Shaping a minibinder for ribosomal RNA large subunit methyltransferase H

A tyrosine near the N terminus of bacterial ribosomal RNA large subunit methyltransferase H offers a binder both a ring to lean on and a hydroxyl for hydrogen bonding. It marks one part of a site made of helices and loops, which is the target of an 87-residue minibinder.

Target sequence: MKPLRLIAVGQVRTPYFREACAHYLTAVRRYLPAEEILARDGKSADPARRKAEEAKAVLAALAPRDFVVVLDEHGPSLPSTELAALLKKRIEDPGRAPAFVIGGPFGLDKAVLDRADRLLALGPGTLPHELARVVLYEQLYRAASINAGAPYHH

Starting binder: GFSFDEAARQFIRELVKYLAAQAAAAAASGSSVSFYLLLDEEDGSLSLRRAPSPPSNVSSVRAEGATEEDIDEFARRYLEARRRADQ

Predicted structure:
């Protein structure tokens, strides 16, 4: 089984968000192999340049065959069962590992959005980037637990 | 550092604050729908919802006007539901 990949820009700085992310990632790992890959924060003061720097790091972390899900407010919001089905399908695909991508404070450059196989929204509007990371990890934990509890799955 | 229980309470508080800010922005734009944090107590699922009224058969916090007591009670139910789902 290929690992679920979580590609995120920068470390979580808020202590309680960092603790929650760590907990949910550990919880996901009870169900399926998962990797967190931290792309470096951009250094530029200019938002467009910073996004481009971060996009380069994100794209470098992706394999050509990854199934890339990018968090974006313009993507569809999925019910928990649909996210669980998406996760199950992609984890079971021998050719394409699932990679979830979450941006930094300024969002994601067009180059990352163009690479996406799928867009996903976590709720109404654009969540602040650290809050979005906690939500994503909690949602993936929920999806993994749903898959483990499904009648046909046993 | 934070225990997970403490971290989850803060996480839920920040979600409610985010949703309340979304509600304020919607009101400024002439929309008056409500924003909810939802918990399915059977599987521990959280959802963020914009709706005119709370969905039936789930625990919810309406973000507009949520008190610390409302948040703490929701967090307690969430943690209990997650423990049951995790066995």

All structures and effects described here come from computation, and none has been measured. Each round mutates the running best and is compared with it.

At the start, the binder's first helix runs from that tyrosine, target Y16, across the hydrophobic L131, V134 and V135 to the loop around P124. The binder's second strand lies by target E138 and Q139, and its second helix reaches Y24 and Y141.

The first round is Y18->F + L46->E. Binder Y18, in the first helix, hydrogen-bonds to the backbone of target P124 and T126 and rests against T126, L127, P128 and L131. L46, in the second strand, leans on target E138 and makes a backbone hydrogen bond to Q139. By the model, the variant is far less likely to bind, and it cannot be placed reliably. Losing the hydroxyl or putting an acid beside E138 could each be responsible.

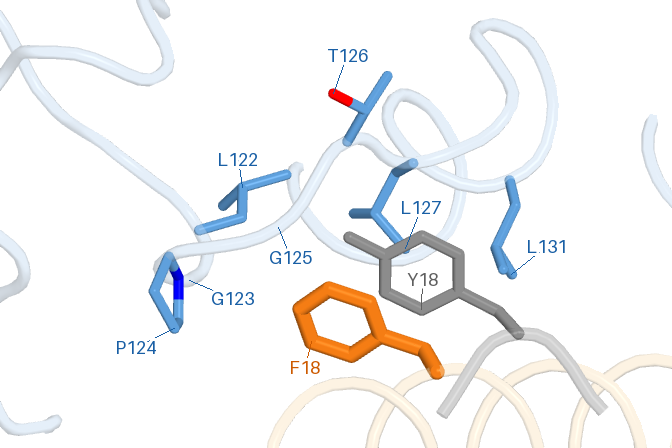
Y18->F beside target L122 through L127 and L131, with the old side chain gray, the new one orange and the target blue. Each close-up shows one of several predicted models, with close polar atoms joined by dashes; a bond that most other predictions lack is treated as absent in the text.

Next comes F2->Y + Q10->H. Binder F2, in the N-terminal loop, lies on target P15, Y16 and E19, while Q10 meets Y16 from the first helix. The model finds this design more likely to bind, and it becomes the running best. Both new residues keep the same partners, so the contacts do not explain the gain. Tyrosine may suit a partly polar edge, or histidine's ring may sit better against Y16.

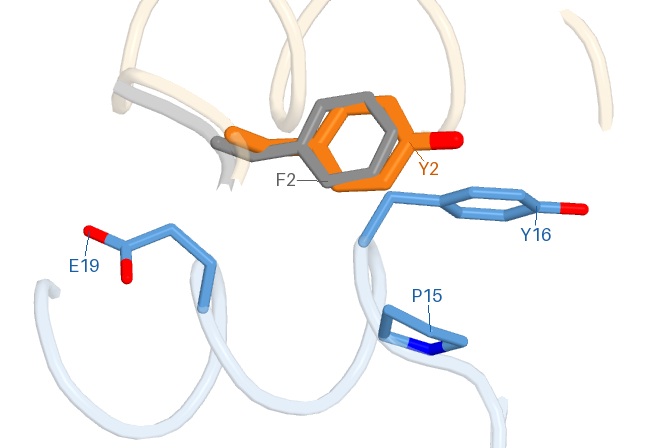
F2->Y with target P15, Y16 and E19.

Y2->R + D86->I alters both ends of the binder: Y2 covers target P15, Y16 and E19, and D86, in the second helix, hydrogen-bonds to Y141. Binding becomes far less likely in the model. R2 finds no lasting partner, and I86 touches Y141 but cannot hydrogen-bond to it. Binder E14 also loses its bond to Y16, although R82 gains one to target H23. Both ends have probably loosened.

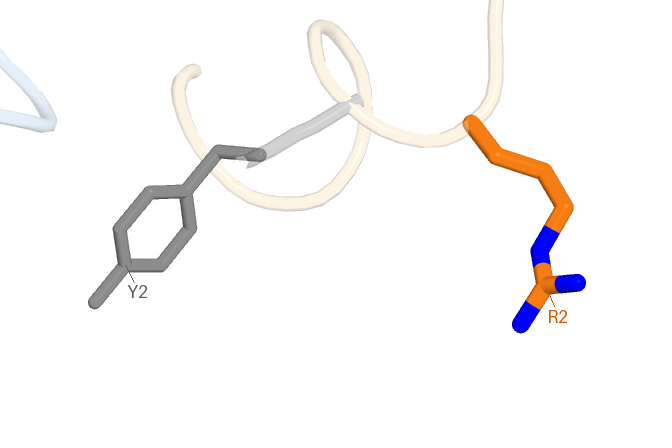
Y2->R, with the old binder laid onto the new pose.

Y18->H + S56->P changes the tyrosine bonded to target P124 and T126, along with a binder loop serine that stays clear of the target. The result is predicted to be less likely to bind. H18 keeps the bond to T126 and the packing on L127, P128 and L131, and binder Q22 gains a bond to T126, but the link to P124 is gone. The shorter ring may not span the loop. P56 makes no steady contact, though it could affect the fold.

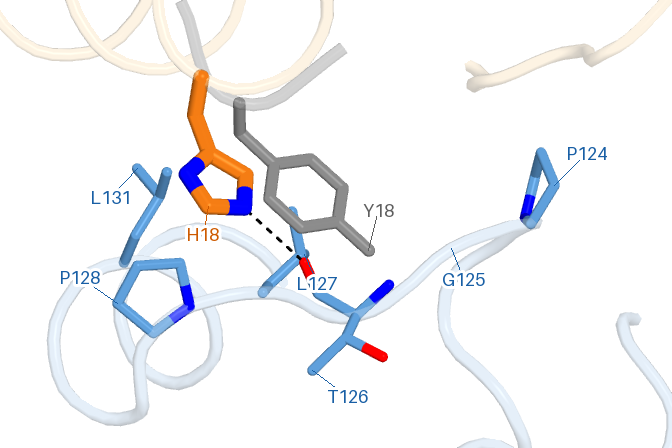
Y18->H against target P124 through P128 and L131.

In F4->L + D86->Q, binder F4 starts out in the first helix against target H23 and Y24, and D86 is bonded to Y141. The model rates the pair far less likely to bind and settles on no dependable arrangement. Leucine lacks a flat face for those target rings and glutamine lacks the charge; either might matter.

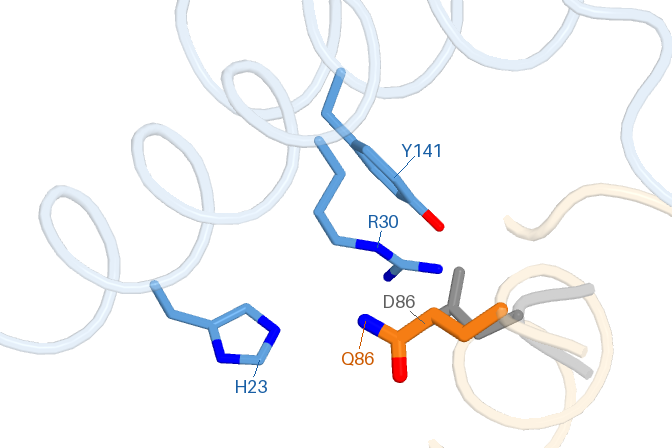
D86->Q near target H23, R30 and Y141, with the variant laid onto the earlier design's pose.

The round Q22->S + L46->M replaces a first-helix residue that only grazes target P124 and G125, and the leucine on E138. This design is less likely to bind, by the model. S22 drops out of contact, and M46 keeps the backbone bond to Q139 without packing on E138. Binder F11 trades target L131 and V135 for F17 and A20, suggesting a less favorable seating of the helix.

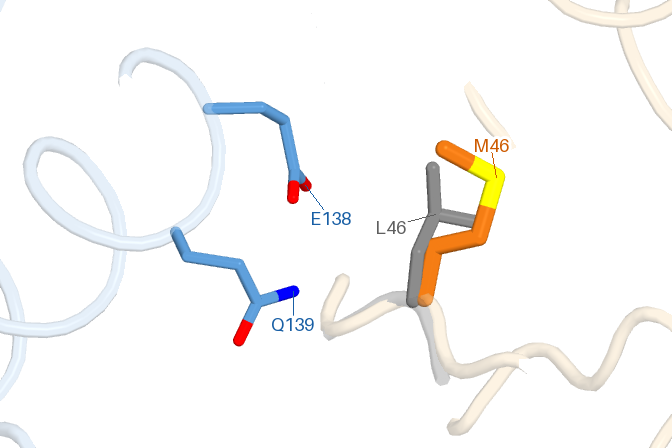
L46->M beside target E138 and Q139.

With Y2->L + E42->D, the residues replaced are the ring over target P15, Y16 and E19 and a binder loop glutamate that brushes Y152. The predicted chance of binding falls. D42 remains marginal, L2 reaches only Y16, and F11 shifts as in the preceding round. Leucine probably covers too little of this patch.

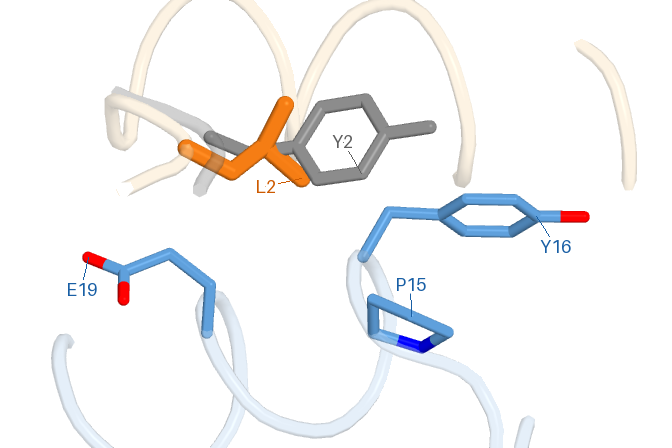
Y2->L with target P15, Y16 and E19.

Y2->E + L46->I again changes that ring, together with the leucine on target E138 and Q139. Here too the model makes binding less likely. E2 holds no steady contact, perhaps repelled by target E19. I46 only skims E138, Q139 and R142 and lacks the backbone bond, so branching near the backbone may fit poorly here.

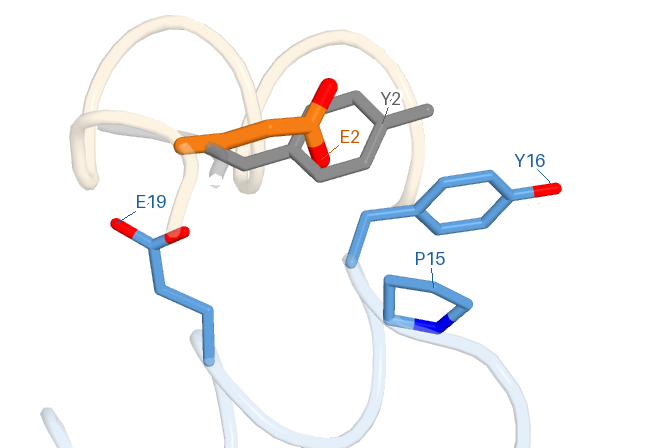
Y2->E near target P15, Y16 and E19.

H10->T + Y18->L replaces the binder rings on target Y16 and on the P124 to P128 loop. The variant comes out far less likely to bind, with no trustworthy modelled complex. Leucine cannot make tyrosine's side-chain hydrogen bonds, and threonine is small and a poor helix former, so both are plausible causes.

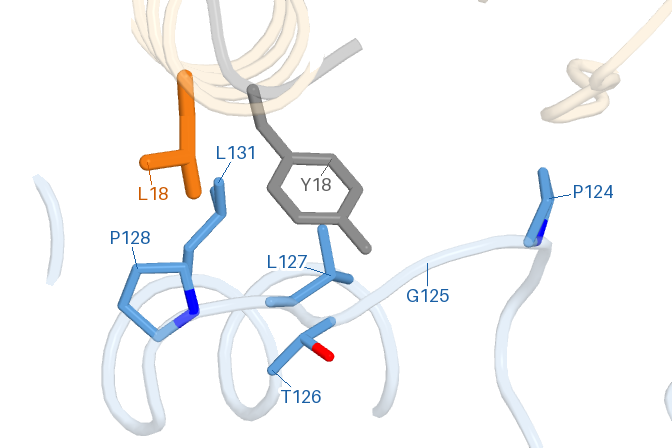
Y18->L beside target P124 through P128 and L131.

F4->Y + Y78->F adds one hydroxyl and removes another. Binder F4 lies on target H23 and Y24, while Y78, in the second helix, hydrogen-bonds to Y24 and E138. By the model, the exchange leaves the design far less likely to bind. Y4 keeps its packing and gains a bond to Y24, but F78 hardly reaches Y24 or E138. The new hydroxyl apparently cannot replace the one bridging those target residues.

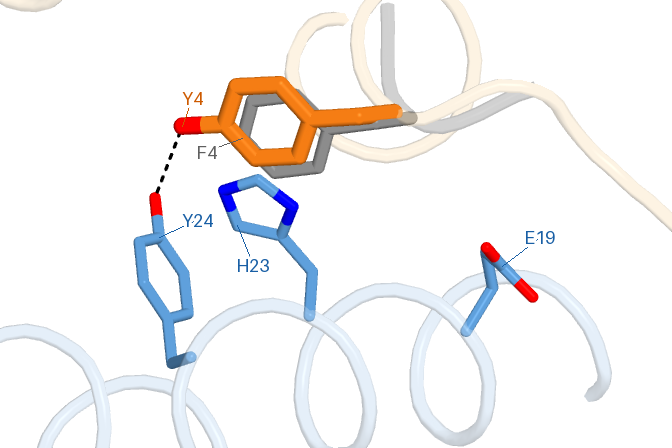
F4->Y with target E19, H23 and Y24.

In S45->Y + R82->Q, binder S45 is a second-strand residue hydrogen-bonded to target S80, and R82 lies against Y141 from the second helix. The new design is computed to be more likely to bind and takes over as the running best. Y45 bonds to the backbone of target L78 and spreads over P79, S80, Q139 and R142, while Q82 makes only glancing contact. Binder D43 now bonds to S80, R50 meets P124, and D86 forms a salt bridge with target R30. The larger ring probably fills unused space, though removing a positive charge near target R142 may also help.

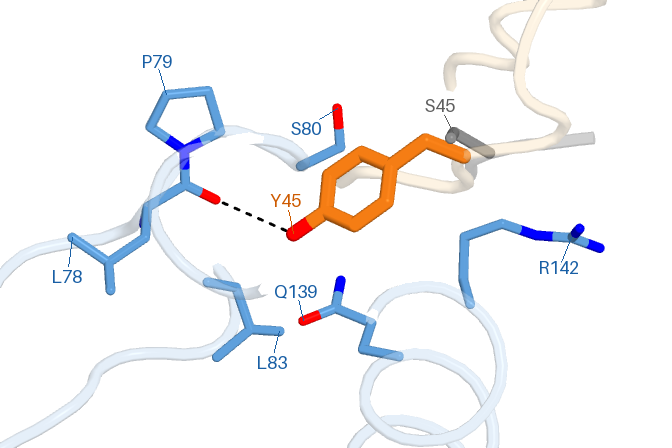
S45->Y among target L78, P79, S80, L83, Q139 and R142.

A7->V + G44->A enlarges two small binder residues: A7 faces target Y16 and E19 from the first helix, and G44, in the second strand, barely reaches E138 and R142. The model judges binding less likely. V7 touches E19 and A20 but leaves Y16, and Y18 loses L131. Although A44 gains packing and a backbone bond with R142, the added bulk may displace the helix.

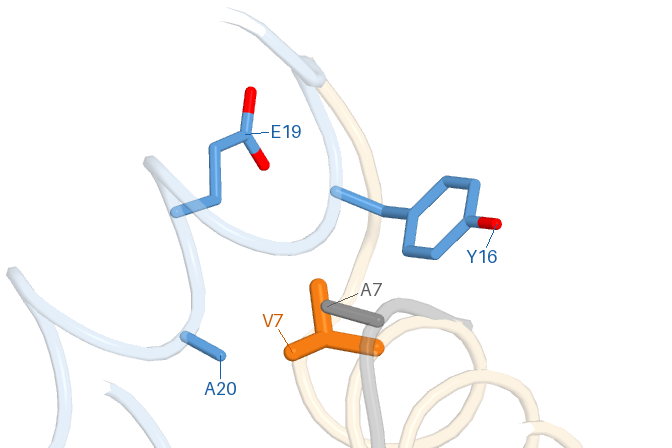
A7->V with target Y16, E19 and A20.

A7->V + R50->P pairs the same mutation by target Y16 and E19 with one at the second-strand arginine on P124. This combination is also predicted to be less likely to bind. V7 again leaves Y16, and P50 stays on P124. Binder E14 loses its bond to Y16, Y18 its bond to T126, and L48 its contact with L127. The repeat casts suspicion on valine, but proline could also distort the strand.

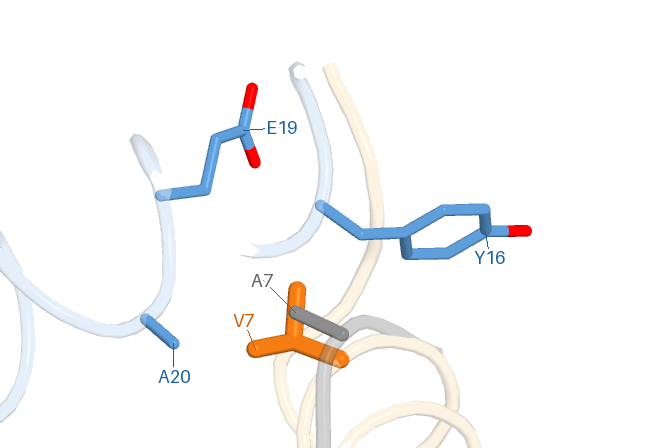
A7->V, here accompanying R50->P, beside target Y16, E19 and A20.

L15->G + L46->M replaces the first-helix leucine on target L131 and the strand leucine on E138. Modelled binding is far less likely, and the binder's placement becomes uncertain. Methionine accompanied a smaller loss earlier, so glycine, which removes hydrophobic contact and weakens helices, probably adds to the damage.

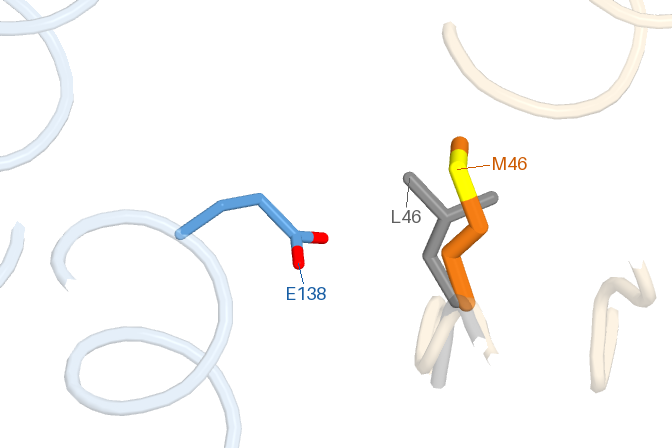
L46->M by target E138, with the variant laid onto the earlier design's pose.

E42->L + D43->S changes a binder loop where E42 has no regular partner, while D43 hydrogen-bonds to target S80 and, through its backbone, to R142. The model finds the variant far less likely to bind and offers no reliable complex. Disturbing D43's bonds is a plausible cause, as is removing acidic charge near R142.

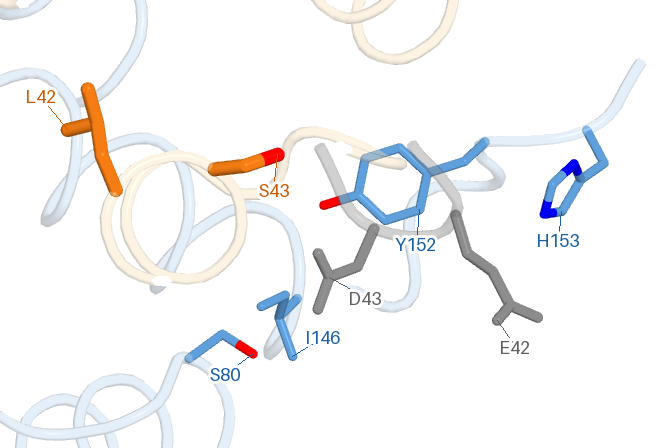
E42->L + D43->S near target S80, I146, Y152 and H153, with the variant laid onto the earlier design's pose.

The best design overall carries F2->Y + Q10->H + S45->Y + R82->Q. By the model, it is far more likely to bind than the start, and its interface is predicted with confidence.

Final binder: GYSFDEAARHFIRELVKYLAAQAAAAAASGSSVSFYLLLDEEDGYLSLRRAPSPPSNVSSVRAEGATEEDIDEFARRYLEAQRRADQ

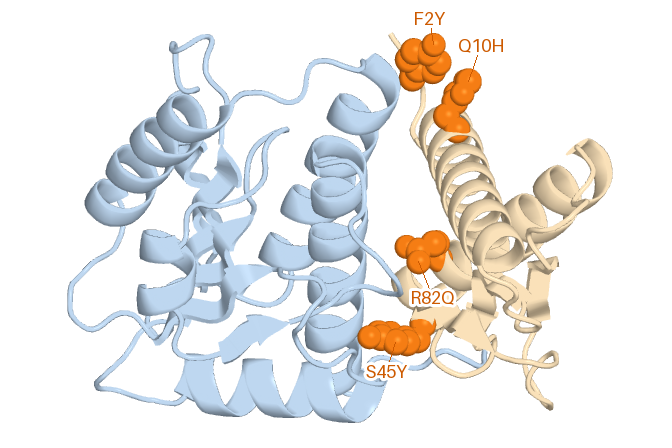
The final complex, with the target pale blue, the binder pale orange and the side chains that differ from the start as orange spheres.

Because the mutations came in pairs, preferences at single positions remain inferences. Around target Y16, the predictions favor an aromatic ring at binder position 2, histidine at 10, a small alanine at 7 and a hydrogen bond from E14. F4 supplies a ring for target H23 and Y24, while F11 and L15 cover the hydrophobic patch around L131. Tyrosines at 18, 45 and 78 combine packing with hydrogen bonds, to the P124 loop, to L78, and to Y24 and E138 respectively. Leucine suits position 46, and aspartates at 43 and 86 provide polar anchors. The predictions argue against charged or aliphatic residues at 2, removing the hydroxyl at 18 or 78, adding bulk at 7, and placing glycine at 15 or proline at 50.